# Fitting a minibinder to the flagellar chaperone FliS

A tryptophan, with its broad aromatic ring, sat on one helix of our target, the flagellar secretion chaperone FliS from Burkholderiales. Our 70-residue, three-helix minibinder reached from that ring across a stretch of leucines to a cluster of arginines. Every structure and effect here came from a computational model: plausible predictions, but never checked by experiment.

The target sequence: MYGNTSPFASHGQRASTMYNRVGVETDVLQASPHRLVTLLLDGAFDAMTQGIGAIRAGNTEIKNRSLSRAVRILDEGLKAALDLEAGALANDLNDLYAYMCMRLTYANLHADAAAVEECTRLLQPIREAWAGIAPAITEQRAAA

The starting binder: ESAPLELYNAMAGMANKGKAKAYLDRLHKLLDDMEEDLDEDDDDDNDFSKEFLAEMKAAYEALKKQVDAQ

Each candidate was built on the best binder so far, the working design, and compared with it. Substituted residues always belong to the binder, and the partners they touch belong to FliS.

## Tyr8→Phe + Ala12→Val + Lys19→Gln + Met34→Gln

Tyr8 lay against the target's Pro33, Trp130 and Ile133, and Ala12 also touched Trp130. Lys19 had no steady partner, while Met34 rested on Arg69 and Ile73.

Together, these substitutions were expected to hurt badly. Phe8 and Val12 actually touched more of the target, but Gln34 lost Ile73, and the binder's Met11 lost Leu41. Perhaps valine crowded the first helix, or glutamine was too polar for Ile73.

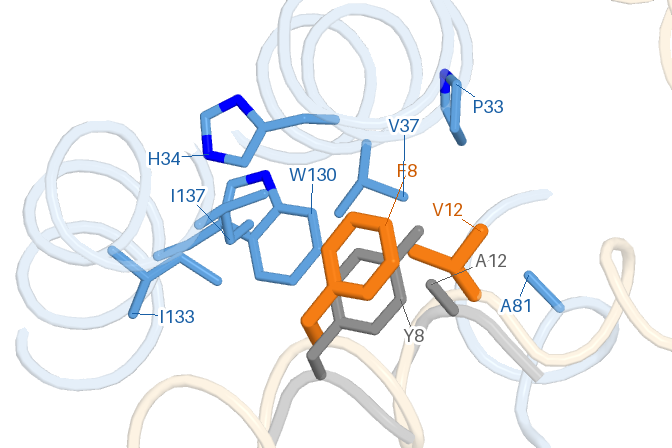
Tyr8→Phe + Ala12→Val near the target's Pro33 and Trp130, with old side chains gray, new ones orange and target residues blue. Here and below, any dashes link polar atoms that lie close in one sampled model; the text follows the consensus of the predictions, so the two can differ.

## Ser49→Ala + Gln66→Glu

Both positions lay at the fringe of the interface, Ser49 grazing Gln50 and Gln66 grazing Pro33.

The pair was expected to help, and this became the working design. Glu66 formed a hydrogen bond with Ser32, while Ala49 only brushed Arg69. A carboxylate is a good acceptor for serine's hydroxyl, and alanine favors helices, so either could have contributed.

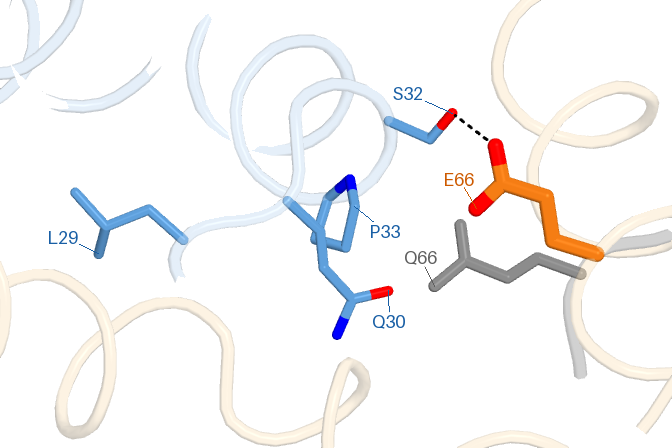
Gln66→Glu beside the target's Ser32 and Pro33.

## Tyr8→Ile + Ala12→Gly

In the new working design, Tyr8 touched Leu29, Gln30, Pro33 and Trp130 and hydrogen-bonded to the backbone of Gln30. Ala12 still met Trp130.

We saw a candidate expected to hurt severely. Ile8 reached only Ile133, and Gly12 scarcely touched anything. The smaller residues probably left Trp130 poorly covered, and glycine may also have loosened the helix.

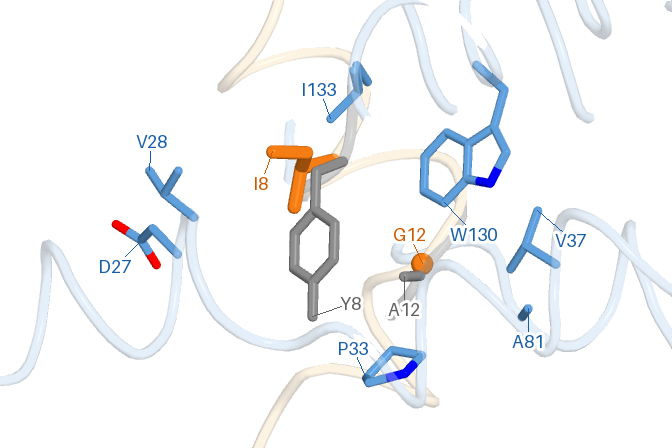
Tyr8→Ile + Ala12→Gly near the target's Pro33, Trp130 and Ile133.

## Lys19→His + Ala59→Met

Lys19, in a binder loop, now formed a salt bridge with Asp83. Ala59, on the third helix, sat against Leu36.

This combination was expected to hurt. Met59 added contacts with Ala31 and Arg35, but His19 found no steady partner. Histidine is shorter than lysine and mostly uncharged, so the missing bridge may have outweighed the extra packing.

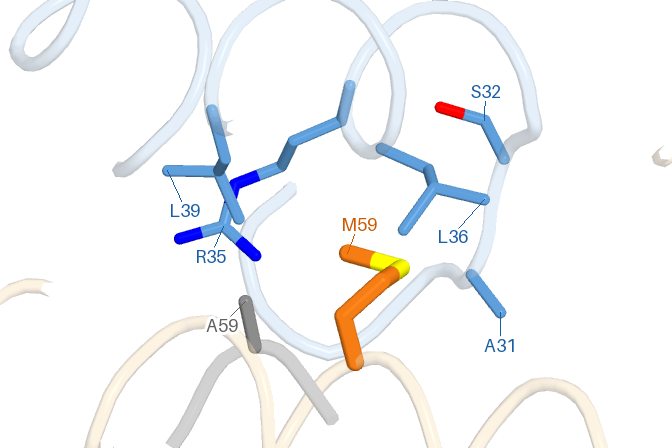
Ala59→Met among the target's Ala31, Arg35 and Leu36.

## Tyr8→Arg + Glu66→Gln

Here Tyr8 spanned the surface from Leu29 to Trp130, and Glu66 held its hydrogen bond to Ser32.

The change was expected to hurt considerably. Arg8 kept only Trp130, while Gln66 turned to Leu29 and its backbone. A flexible, charged chain was probably a poor replacement for a ring on this largely nonpolar patch, though undoing Glu66 may also have counted.

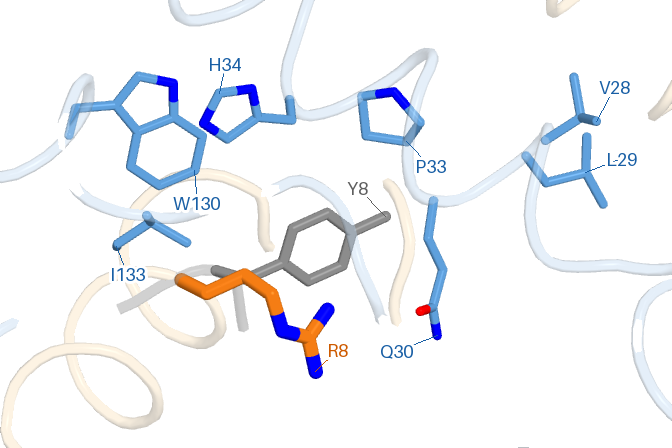
Tyr8→Arg near the target's Gln30, Pro33 and Trp130.

## Leu7→Met + Leu27→Ser + Asn46→Ser + Met56→Arg

Leu7 nestled among Leu89, Ala129, Trp130 and Ile133. Leu27 touched Leu36, Asn46 skimmed Arg65, and Met56 covered Leu36, Leu39 and Leu40.

Expected to hurt greatly, this candidate could not be placed on the target with confidence, so its contacts were unreadable. My suspicion fell on serine and arginine, which replaced greasy side chains facing the target's leucines.

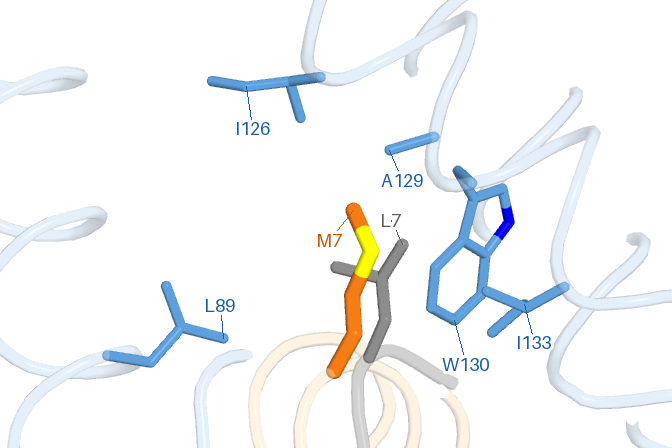
Leu7→Met with the target's Leu89, Ala129, Trp130 and Ile133.

## Ala15→Leu + Tyr23→Trp + Phe52→Ile + Leu63→Tyr

Ala15 and Leu63 each touched Pro33. Tyr23 lay over Gly77, Ala80 and Ala81, hydrogen-bonding to the backbone of Gly77, and Phe52 met Gly43 and Ile73.

These substitutions were expected to help, and all were carried into the working design. Trp23 kept the backbone bond and extended to Leu36 and Leu40. Leu15 gained Leu36 and Ala81, Tyr63 also reached Leu36, and Ile52 settled on Asp42 and Gly43. Fuller burial of the target's Leu36 was a plausible explanation, although no substitution could be credited alone.

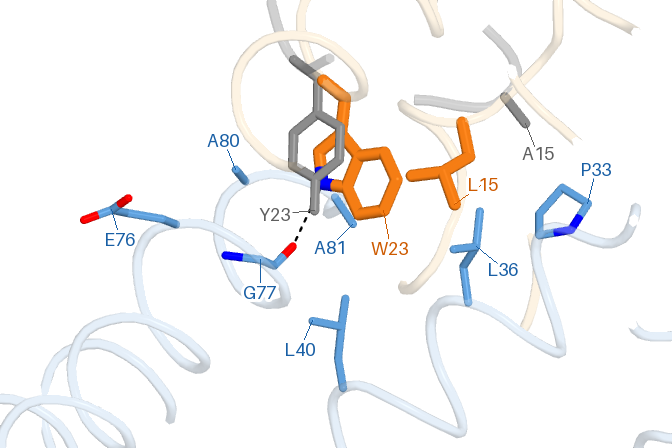
Tyr23→Trp + Ala15→Leu around the target's Leu36, Leu40, Gly77 and Ala81.

## Ser2→Thr + Ala12→His + Leu30→Val + Glu40→Ile

Ser2 made no lasting contact. Ala12 touched Trp130, Leu30 leaned on Arg72, and Glu40 paired its charge with Arg65.

The set was expected to hurt a great deal. His12 reached Pro33 and Val37, but the binder's Leu15 came away from Leu36 and Ala81. Val30 shifted to Ile73 and Glu76, and Ile40 touched Arg65 without a salt bridge. A bulky residue at position 12 may have wedged the first helix out of place.

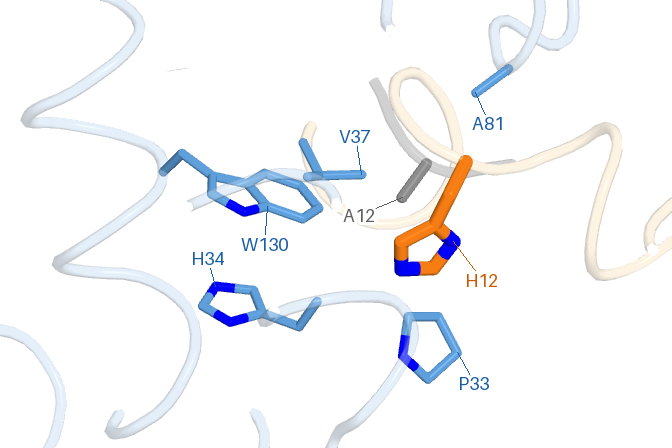
Ala12→His beside the target's Pro33, Val37 and Trp130.

## Tyr8→Arg + Met11→Glu + Leu15→Phe + Glu66→Arg

Tyr8 now touched Pro33, His34, Trp130 and Ile137, and Met11 reached in to Leu93, Ile126 and Trp130. Leu15 covered Pro33, Leu36 and Ala81, while Glu66 just grazed Ala31.

Here the substitutions were expected to hurt heavily. Glu11 retained only Trp130, Arg8 traded its packing for a backbone hydrogen bond to Ala134, Phe15 left Leu36 and Ala81, and Arg66 leaned on Ala31. Charges are costly to bury, which probably disfavored the first helix's original seat.

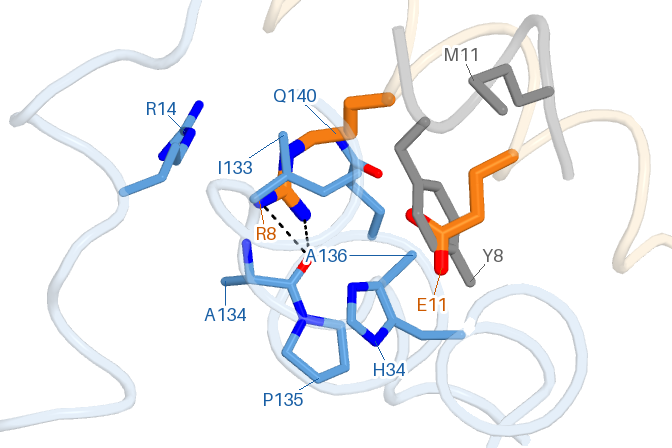
Met11→Glu + Tyr8→Arg near the target's His34, Ile133 and Ala134, with the old binder overlaid on the new pose.

## Leu5→Gln + Leu7→Phe

Leu5 only skimmed Ile137 and Gln140, whereas Leu7 pressed against Ala129, Trp130 and Ile133.

The pair was expected neither to help nor to hurt, and the working design stayed. Gln5 remained peripheral, and Phe7 kept leucine's partners while adding Leu89. That nonpolar patch apparently had room for a ring without rewarding it.

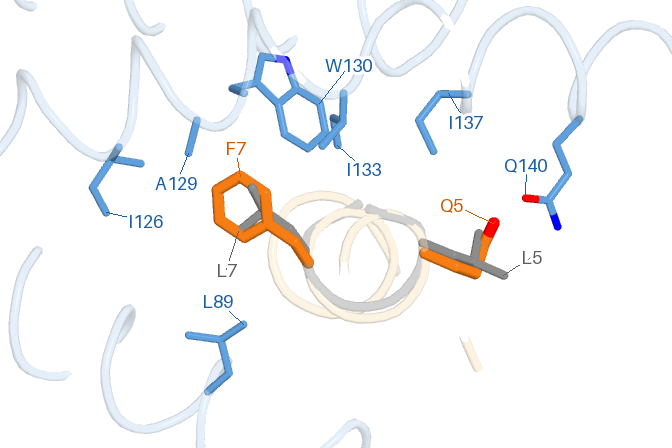
Leu7→Phe + Leu5→Gln near the target's Leu89, Trp130, Ile133 and Gln140.

## Leu5→Gln + Leu31→Phe

Leu5 again began at the rim near Ile137 and Gln140, and Leu31 had no steady contact with the target.

Little difference was expected, so neither substitution was kept. Gln5 hydrogen-bonded to Gln140 and Phe31 reached Leu36 and Leu40, but the binder's Leu15 lost Leu36 and its Ala12 lost Trp130. Gains and losses may simply have cancelled.

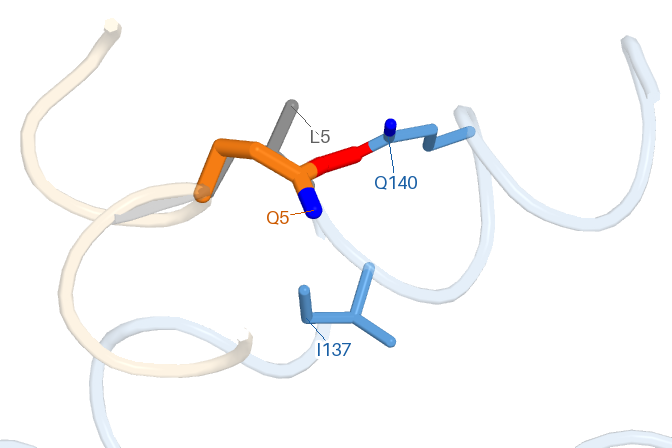
Leu5→Gln beside the target's Ile137 and Gln140.

## Leu27→Gln + Leu30→Phe + Glu55→Phe + Tyr63→Arg

Leu27 lightly touched Leu36 and Leu40, and Leu30 rested on Arg72. Glu55 formed a salt bridge with Arg35 while lying against Leu39, and Tyr63 covered Pro33 and Leu36.

This candidate was expected to hurt sharply. Phe55 kept Leu39 but gave up the bridge. Gln27 bonded to the backbone of Glu76, Phe30 added Ile73, and Arg63 added Ala31. Those gains probably could not repay a lost charge pair and the polar groups brought near Leu36.

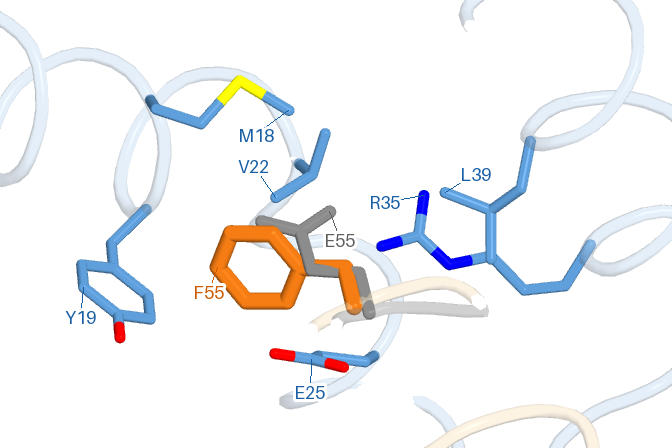
Glu55→Phe near the target's Arg35 and Leu39.

## Lys19→Ser + Leu38→Ile + Tyr60→Asn + Glu66→Val

Lys19 was paired with Asp83. Leu38, Tyr60 and Glu66 made only glancing contact, with Arg69, Leu36 and Ala31 respectively.

The group was expected to hurt. Ile38 rested on Arg69, while Asn60 and Val66 stayed marginal. Ser19 lost the bridge, and although the binder's Lys17 took up Asp83, its Leu15 lost Ala81 and its Trp23 lost Leu36. That looser packing may have been the cost.

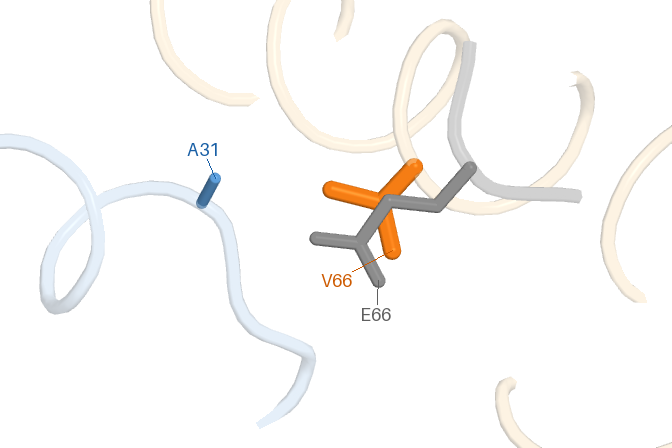
Glu66→Val beside the target's Ala31.

## Lys19→Glu + Glu55→Leu

Both original residues made salt bridges, Lys19 with Asp83 and Glu55 with Arg35. Glu55 also touched Leu39.

Changing them was expected to hurt. Glu19 had no steady partner, and Leu55 lay against Met18 and Leu39. The binder's Lys17 again stepped in, pairing with Asp83 and Glu85, but apparently could not make up for the original bridges.

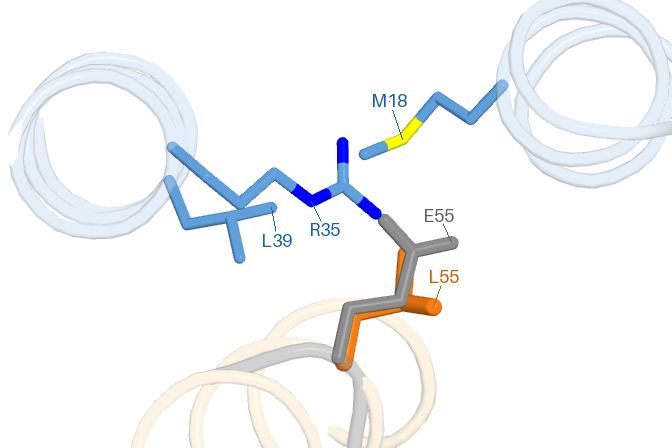
Glu55→Leu among the target's Met18, Arg35 and Leu39.

## Leu7→Ile + Glu40→Asp

Leu7 sat on Ala129, Trp130 and Ile133, and Glu40 formed a salt bridge with Arg65.

The expected effect was essentially neutral, and the working design stood. Ile7 kept Trp130 and Ile133, while the shorter Asp40 hardly reached Arg65. That bridge seemed dispensable, perhaps because the binder's Asp41 also paired with the same arginine.

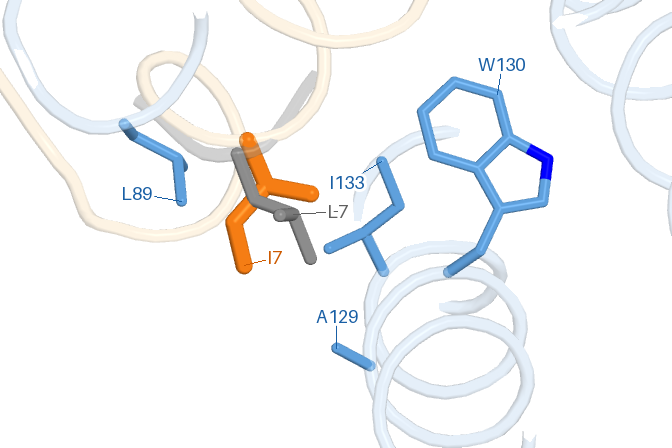
Leu7→Ile near the target's Ala129, Trp130 and Ile133.

## Ala12→Val + Met34→Glu

Ala12 fitted against Trp130, and Met34 lay across Arg69 and Ile73.

These substitutions were expected to hurt markedly. Glu34 gained a salt bridge with Arg72 but lost Ile73. Val12 still touched Trp130, yet the binder's Met11 lost Leu93, and its Leu15 lost Leu36 and Ala81. As in the first candidate, crowding at position 12 and polarity at position 34 were both plausible causes.

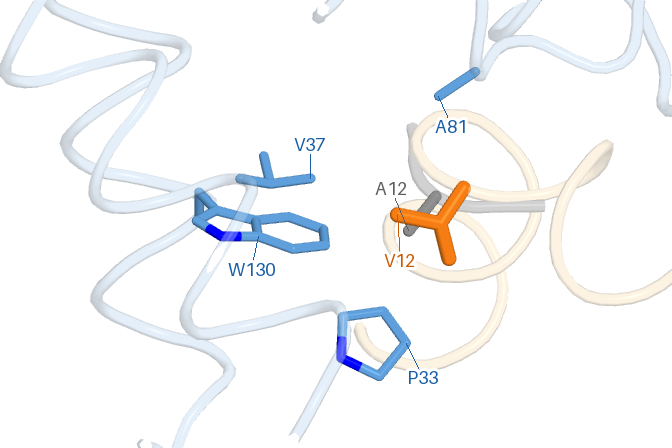
Ala12→Val near the target's Pro33, Val37 and Trp130.

## Trp23→His + Met56→Phe

Trp23 spanned Leu36, Leu40, Ala80 and Ala81 and hydrogen-bonded to the backbone of Gly77. Met56 touched Leu39 and Leu40.

The exchange was expected to hurt substantially. His23 merely brushed Ala80, and although Phe56 added Leu36, the binder's Ala59 lost it. Histidine was probably too small to fill the space that tyrosine and tryptophan had occupied.

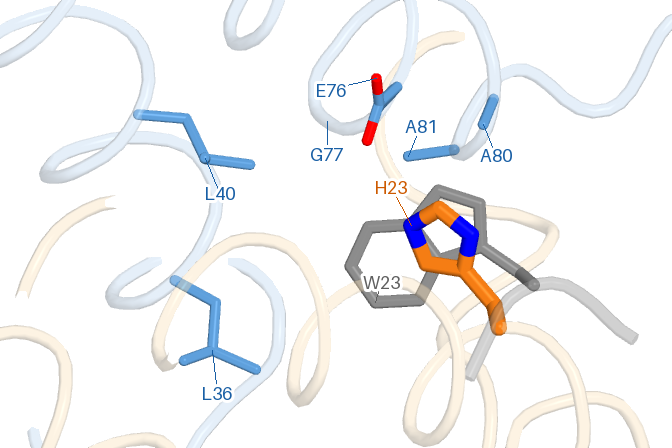
Trp23→His near the target's Leu36, Leu40, Gly77 and Ala80.

## The resulting design

The best design overall carried Ala15→Leu + Tyr23→Trp + Ser49→Ala + Phe52→Ile + Leu63→Tyr + Gln66→Glu. It was expected to improve on the starting binder, and its modelled interface was confident.

Its sequence: ESAPLELYNAMAGMLNKGKAKAWLDRLHKLLDDMEEDLDEDDDDDNDFAKEILAEMKAAYEAYKKEVDAQ

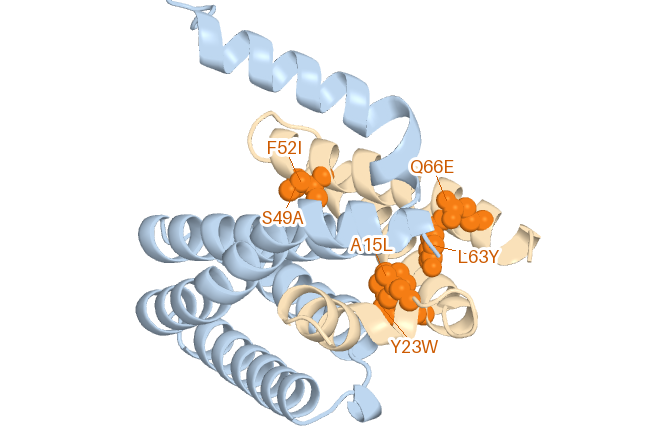
The final complex, with the target pale blue, the binder pale orange and side chains that differ from the start as orange spheres.

## What FliS asked of a binder

Around the target's Trp130, the predictions favored the binder's Tyr8, Met11 and Ala12: a ring, a long nonpolar chain and a small side chain. Every candidate that altered any of them was expected to hurt badly, though always alongside other substitutions. Position 7 accepted leucine, isoleucine or phenylalanine, and peripheral position 5 tolerated glutamine.

Around the target's Pro33, Leu36 and Leu40, the predictions favored generous nonpolar cover from the binder's Leu15, Trp23, Met56 and Tyr63. Position 23 suited a large ring that could also donate a hydrogen bond to the target's Gly77 backbone. Farther along, the binder's Met34 seemed best left nonpolar against Ile73.

At the edges, they favored keeping the binder's Lys19 opposite Asp83 and its Glu55 opposite Arg35. The things to avoid were charged or polar replacements in the hydrophobic center, glycine or extra bulk at position 12, and new contacts won at the expense of existing packing.